Scientist: The target is a 2OG-Fe(II) oxygenase from an unclassified Mesorhizobium.

Target sequence: MARQKAALERHFGRLLGQVEEPQFLHYREGDFFVPHQDGNTPLIHDESRFRKISAVIFLNRQSDNPSPESYAGGSLVLHGPYSGPDLRVAMPALPGSLVAFRSETTHEVTPVTRNERFTIVSWYRGT

Starting minibinder: MSEIEKTRELAKESGFKNDQVAVEAAGLSDKRLKKIIKRILKKLRKTPAPEPDPSRGGHRGARMVYMNLDEDQ

Modelled complex:
Amino acid sequence: MARQKAALERHFGRLLGQVEEPQFLHYREGDFFVPHQDGNTPLIHDESRFRKISAVIFLNRQSDNPSPESYAGGSLVLHGPYSGPDLRVAMPALPGSLVAFRSETTHEVTPVTRNERFTIVSWYRGT
Amino acid sequence: MSEIEKTRELAKESGFKNDQVAVEAAGLSDKRLKKIIKRILKKLRKTPAPEPDPSRGGHRGARMVYMNLDEDQ
């Protein structure tokens, strides 16, 4: 997480502050997360409101081709962009890749339909 | 050869501005990724899974652990 901070600051055009302690997540077959925002919106009133950037690291591969280490479903879906052709975009889950987005972005994890999904999630706060 | 570059292209083609979504390499080898997965499963076997992030509403069944990711040492 710390090594990626500078790259994310360059990409998002802002300084980033404290990174939260990473959560290591395990989705079993059938697990999901409904559409939500992580922070930085008037609708959120707890400590999460200070989150500016959400980051997800994928630990195993999402693939429709069965293999012992891949899973199906369990897509990270970002809602928006509202100025483009698609209203929802499923981000590919590549092992060792990091997907980051502004924390007010509505997103979901679709139900895992085969095997299990493993990720690391953390949040960067403002300075 | 980069699948990461393809993911960046997907975000651009979908209409996300450059400052809305980033895709990066996490700097973790395949061997390290598998080791982390094994550690997650080991921790889950030892204790009941903690509750998911409760601040965000409907979240079914994801199990969460904390651990020290010691890649900077």

All structures and binding outcomes here are computed, not measured.

What happens with Gly58Ile and Met64Tyr in the binder? Gly58 grazes the target's Phe33 and Val34, and Met64 rests on its Gln23 and Leu25.

Colleague: The pair is predicted to be harmless, and the starting design remains the running best. Tyr64 covers the same residues as methionine, while Ile58 makes only glancing contact.

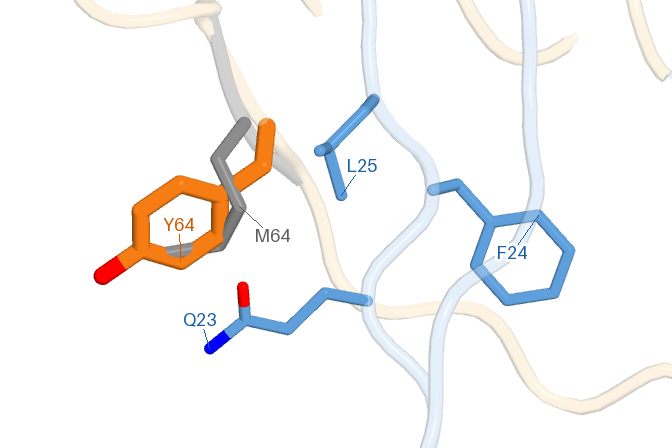
Met64Tyr beside the target's Gln23, Phe24 and Leu25, with the old side chain gray, the new one orange and target residues blue. Dashes in these pictures mark polar contacts in a single prediction; only those that persist from model to model count as bonds in the text.

Scientist: And Leu10Met with Tyr66Leu? Leu10, in the first helix, touches the target's Val89 and Pro92; Tyr66 lies against its Glu21, Pro22 and Gln23.

Colleague: There is no real predicted change, so neither is kept. Met10 also reaches the target's Met91, but Leu66 retains only Gln23. The two effects may cancel.

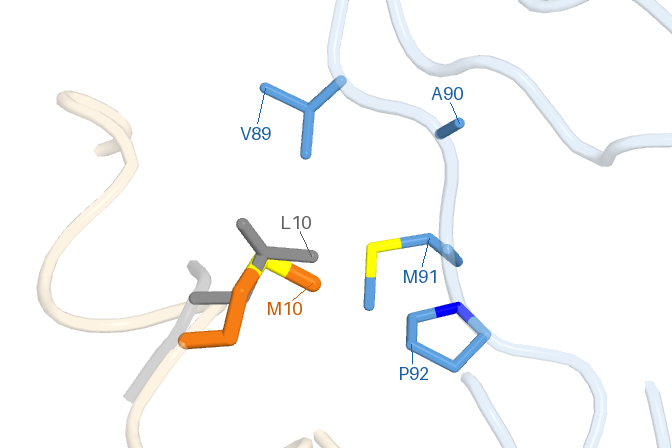
Leu10Met with the target's Val89, Met91 and Pro92.

Scientist: What about Ser55Pro and Arg56Pro? These loop residues skim the target near Asp46, Ser48 and Arg51.

Colleague: The mutant is level in silico and is set aside. Neither proline makes steady contact, but there was probably little to lose.

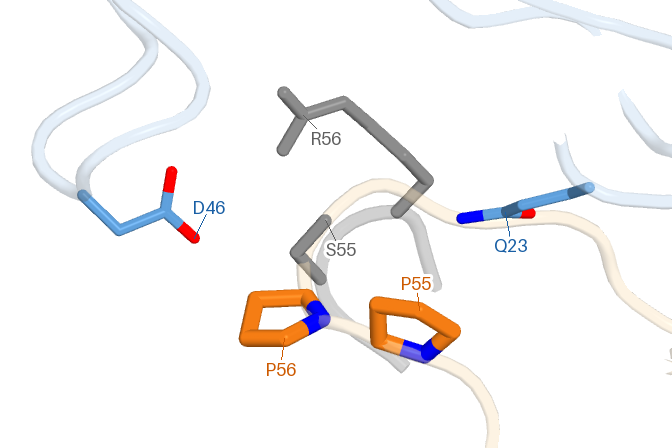
Ser55Pro and Arg56Pro, with the old binder overlaid on the new pose and the target's Gln23 and Asp46 drawn.

Scientist: How do Glu24Met and Tyr66Arg fare? Glu24, in the first strand, pairs with the target's Leu98 through its backbone, and Tyr66 sits by the target's Glu21.

Colleague: They give a predicted gain and become the running best. Met24 keeps the backbone bond and nestles against the target's Gln4, Ala7, Leu8 and Leu98, a largely nonpolar patch that should suit it better than a carboxylate. Arg66 forms a salt bridge with the target's Glu21. Either could be responsible.

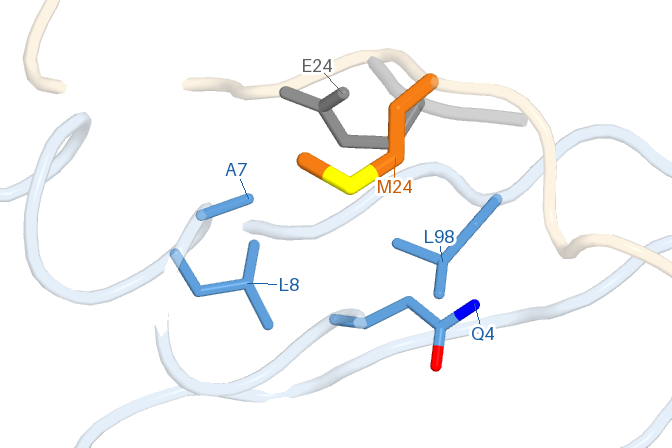
Glu24Met among the target's Gln4, Ala7, Leu8 and Leu98.

Scientist: Suppose we add Ile40Met and His59Ser. Ile40, in the second helix, contacts the target's Phe24 and Phe118, and His59 leans on its Phe32.

Colleague: The modelled interaction gets stronger, and both are carried forward. Each new residue actually touches less: Met40 retains Phe24, and Ser59 only brushes Phe32. However, the binder's Leu41 and Leu44 pick up the target's His26 and Phe24, respectively. The helix may settle better, though the contacts give no clear explanation.

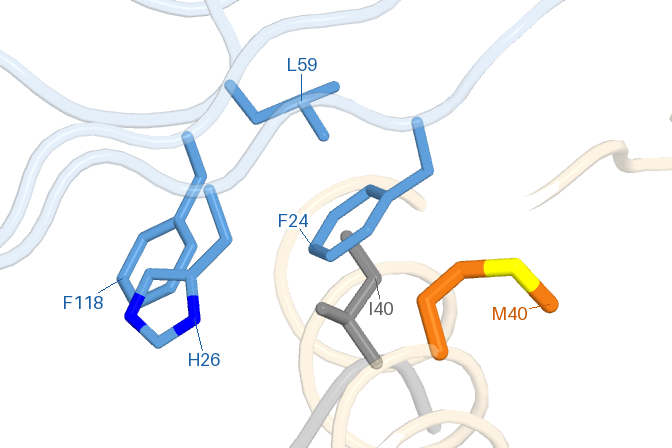
Ile40Met near the target's Phe24, His26, Leu59 and Phe118.

Scientist: What of Gln20Arg with Ala22Arg? Gln20 lies loosely near the target's Pro81 and Arg102. Ala22 tucks against its His11 and Phe12, with a backbone bond to its Ala100.

Colleague: That mutant underperforms in silico and is dropped. Arg20 reaches Pro81 and Arg22 adds the target's Leu8, but the binder's Leu10 and Ser14 come away from the target's Val89. A long, charged side chain may crowd the alanine's niche, although Arg20 could share the blame.

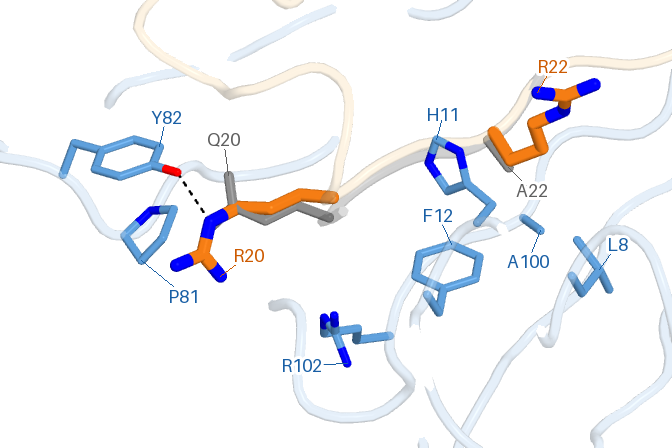
Gln20Arg and Ala22Arg with the target's Leu8, His11, Phe12, Pro81 and Arg102.

Scientist: And Ser14Asn alone? Ser14 touches the target's Val89 from the first helix.

Colleague: It is predicted to be helpful and joins the running best. Asn14 still touches Val89, and the binder's nearby Phe16 gains the target's Arg88. Asparagine often suits helix ends, so it may help position the following loop.

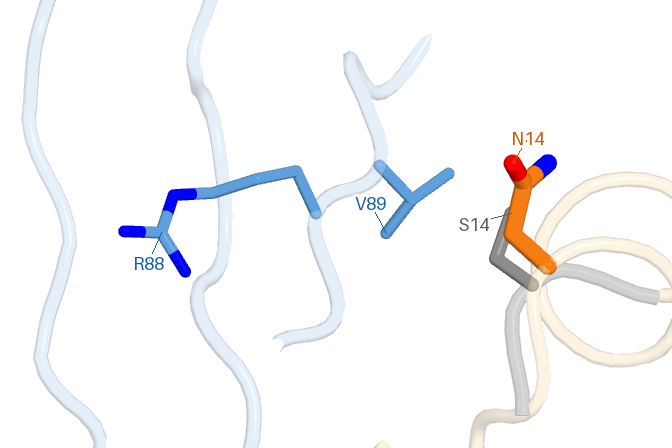
Ser14Asn beside the target's Arg88 and Val89.

Scientist: What comes of Asn18Pro, Pro54Ala and Gly58Met? Asn18's backbone bonds to the target's His11, Pro54 has no steady partner, and Gly58 pairs with the backbone of the target's Val34.

Colleague: This mutant outperforms the running best in silico and replaces it. Pro18 preserves the bond, and Ala54 stays free. Met58 spreads over the target's Leu25, Tyr27 and Phe33, while the binder's Arg56 gains the target's His36 and the backbone of its Asp38. Flexible methionine may reach a hydrophobic patch that the earlier isoleucine missed, but its contribution isn't isolated.

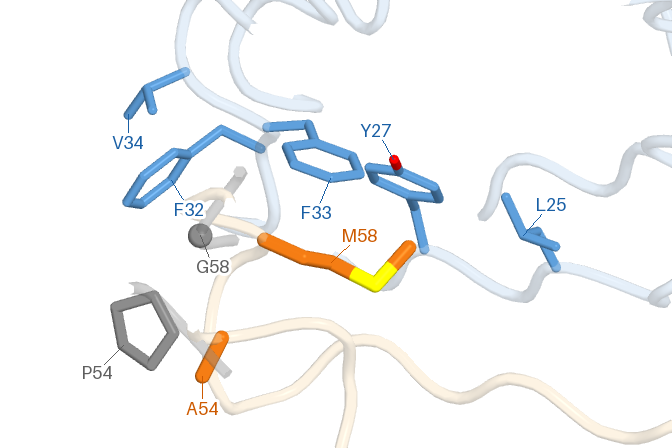
Gly58Met and Pro54Ala, with the target's Leu25, Tyr27, Phe32, Phe33 and Val34.

Scientist: Consider Asp19Tyr, Gln20Arg and Ala25Asn. Asp19 has a backbone hydrogen bond to the target's Arg102, Gln20 hovers nearby, and Ala25 grazes the target's Gln4 and Gly96.

Colleague: The result is a predicted loss, so none is kept. Tyr19 gives up the Arg102 bond, Arg20 again meets the target's Pro81, and Asn25 gains a backbone bond to Gln4. Removing a negative charge and adding a positive one near Arg102 may be unfavorable.

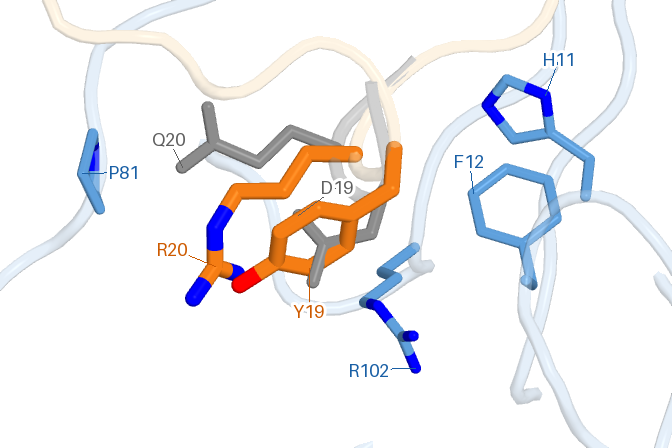
Asp19Tyr and Gln20Arg near the target's His11, Phe12, Pro81 and Arg102.

Scientist: How about Gly57Tyr and Met64His? Gly57 now supplies the backbone pairing with the target's Val34, and Met64 still covers its Gln23 and Leu25.

Colleague: The modelled interaction gets weaker, and the running best stands. Tyr57 keeps the pairing and lies on the target's Phe33 and Val34, but the binder's Arg56 loses the target's Phe33, His36 and Asp38. Perhaps the ring displaces it. His64 also lets go of Gln23.

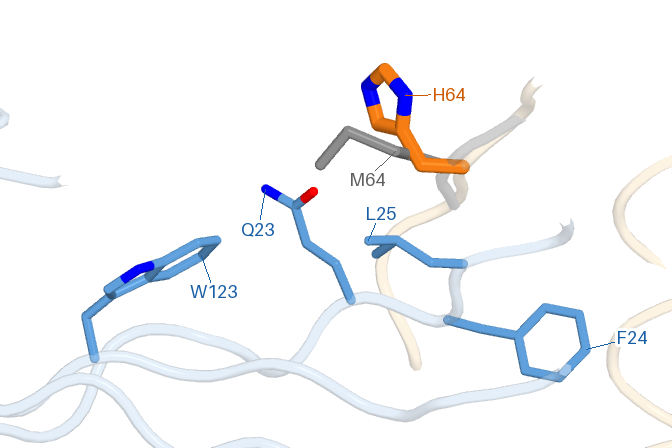
Met64His with the target's Gln23, Phe24, Leu25 and Trp123.

Scientist: And Met24Phe? Met24 sits against the target's Ala7, Leu8 and Leu98.

Colleague: It is predicted to be harmless, with no advantage, so methionine stays. The ring meets the same residues and the backbone bond holds, suggesting this patch accepts different hydrophobic shapes.

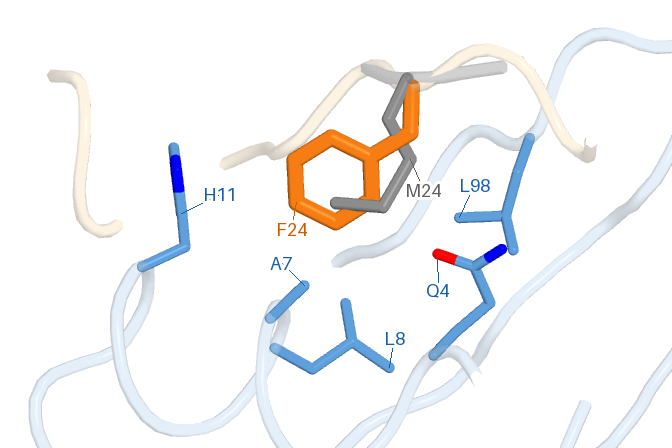
Met24Phe against the target's Ala7, Leu8 and Leu98.

Scientist: What do Ile37Tyr and Met64Arg do? Ile37 touches the target's Leu59 and Phe118, and Met64 its Gln23 and Leu25.

Colleague: Together they are predicted to be harmful and are discarded. Arg64 keeps methionine's partners. Tyr37 holds Phe118 but trades Leu59 for the target's Asn60 and Glu69. The binder's Leu33 also loses Leu59, and its Lys34 loses a salt bridge to Glu69. Tyrosine may be too bulky for this helix face, though the arginine could matter too.

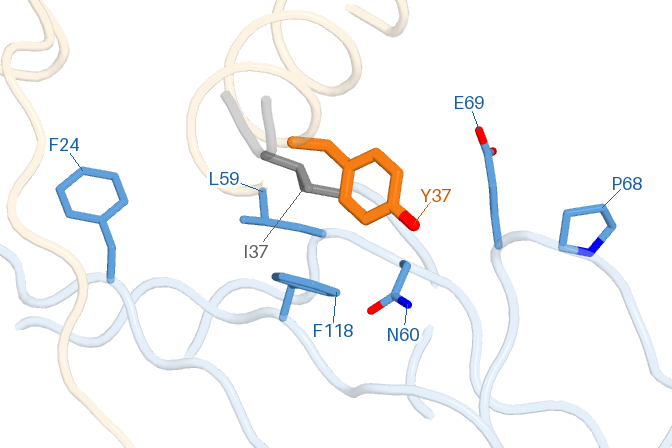
Ile37Tyr among the target's Leu59, Asn60, Glu69 and Phe118.

Scientist: Take Phe16Leu, Asp53Glu and Val65Met. Phe16 spans the target's Leu78 to Gly80 and Leu87 to Val89. Asp53 touches its Phe33, and Val65 both contacts and backbone-pairs with its Phe24.

Colleague: The modelled interaction is about unchanged, and the running best is retained. Leu16 keeps the target's Leu78, Leu87 and Val89, Glu53 keeps Phe33, and Met65 keeps just the backbone pairing. Those hydrophobic contacts and the strand pairing may be what counts.

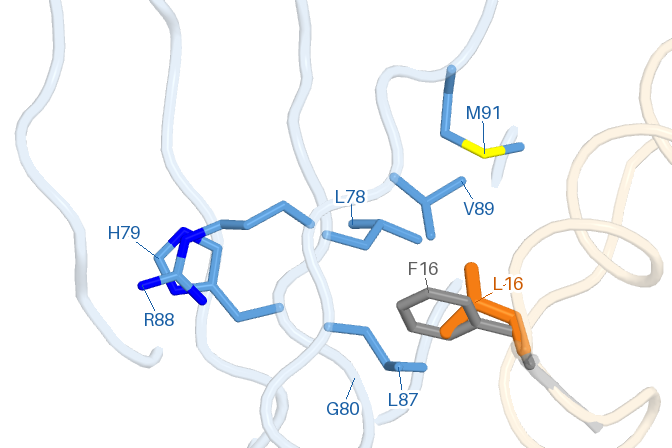
Phe16Leu with the target's Leu78, His79, Gly80, Leu87, Arg88 and Val89.

Scientist: What about Asn14Ile and Leu33His? Asn14 touches the target's Val89, and Leu33 fits against its Leu59, Pro95 and Gly96.

Colleague: That brings a large predicted loss, and both are rejected. Ile14 still touches Val89, but the binder's Leu10 loses the target's Val89 and Pro92. His33 stays against Leu59 and Pro95 and bonds to Leu59's backbone, yet leaves Gly96. A polar ring probably suits this nonpolar site poorly.

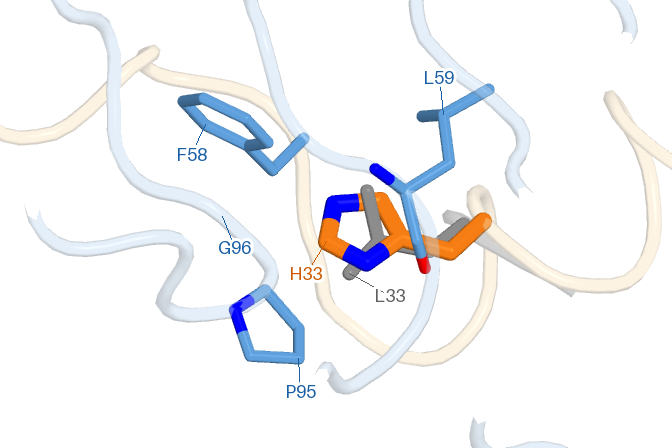
Leu33His beside the target's Phe58, Leu59, Pro95 and Gly96.

Scientist: And Leu33His with Asn14Trp and Gly15Trp, starting from those same contacts? Gly15 only brushes the target's Leu87.

Colleague: This mutant underperforms by a wide margin in silico and isn't kept. His33 behaves as before. Trp14 reaches the target's Val89 and Met91, and Trp15 its Pro81 and Leu87, but the binder's Glu3 loses its salt bridge to the target's Arg61. His33 is a suspect, but both mutants carrying it also remove the helpful Asn14.

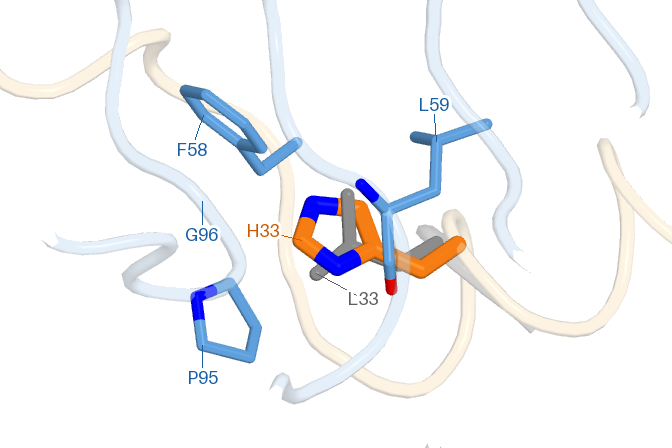
Leu33His with the target's Leu59, Pro95 and Gly96.

Scientist: How do Ala22Ile and Ala62Glu compare? Ala22 sits against the target's His11 and Phe12, and Ala62 touches its Asp31, with a backbone bond as well.

Colleague: The modelled interaction gets much weaker, so the running best stays. Ile22 keeps its partners and presses on the target's Ala100. Glu62 swaps Asp31 for the target's Tyr27, and the binder's Arg56 loses the target's His36, Asp38 and Ser48. Repulsion from Asp31 may shift that loop, or isoleucine may crowd position 22.

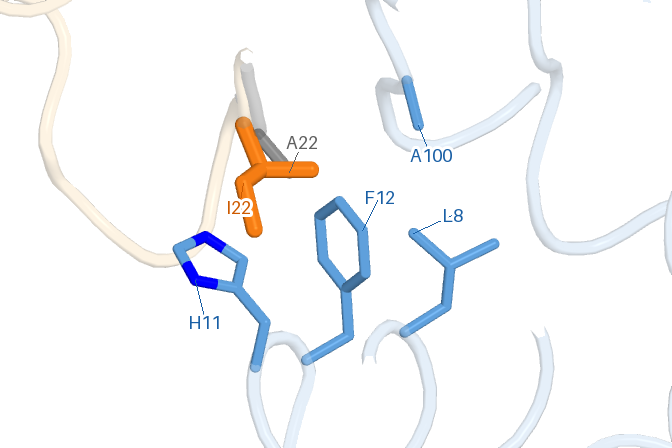
Ala22Ile among the target's Leu8, His11, Phe12 and Ala100.

Scientist: Which design is best overall?

Colleague: The one carrying Ser14Asn, Asn18Pro, Glu24Met, Ile40Met, Pro54Ala, Gly58Met, His59Ser and Tyr66Arg. It far outperforms the start in silico, with a confidently predicted interface.

Final sequence: MSEIEKTRELAKENGFKPDQVAVMAAGLSDKRLKKIIKRMLKKLRKTPAPEPDASRGMSRGARMVRMNLDEDQ

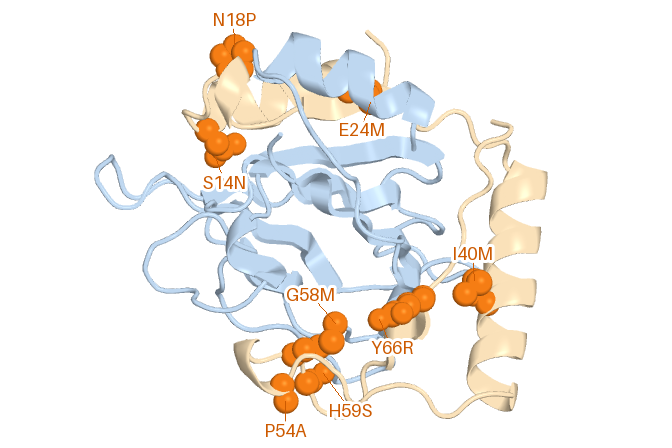
The final complex, with the target pale blue, the binder pale orange and side chains that differ from the start as orange spheres.

Scientist: So what does this target want from a binder?

Colleague: The predictions favor backbone pairing on two fronts: binder residues 22 to 26 along the target's Ala100, Leu98 and Gly96, and 63 to 67 along its His26, Phe24 and Pro22.

Hydrophobic side chains fill in around them. Methionine or phenylalanine at binder position 24 covers the target's Leu8 and Leu98, and phenylalanine or leucine at 16 covers its Leu78 and Val89. The binder's Leu33, Ile37, Met40, Leu41 and Leu44 line the surface around the target's Leu59, Phe118 and Phe24, while its Met58 covers the target's Leu25, Tyr27 and Phe33. Among polar binder residues, the predictions favor Asn14, with Arg56 near the target's Asp38 and Arg66 near its Glu21.

They lean against enlarging the binder's Ala22 or Gly57, and against arginine at 20, tyrosine at 19 or 37, histidine at 33, histidine or arginine at 64, and glutamate at 62. Each came with other mutations, so those warnings are tentative.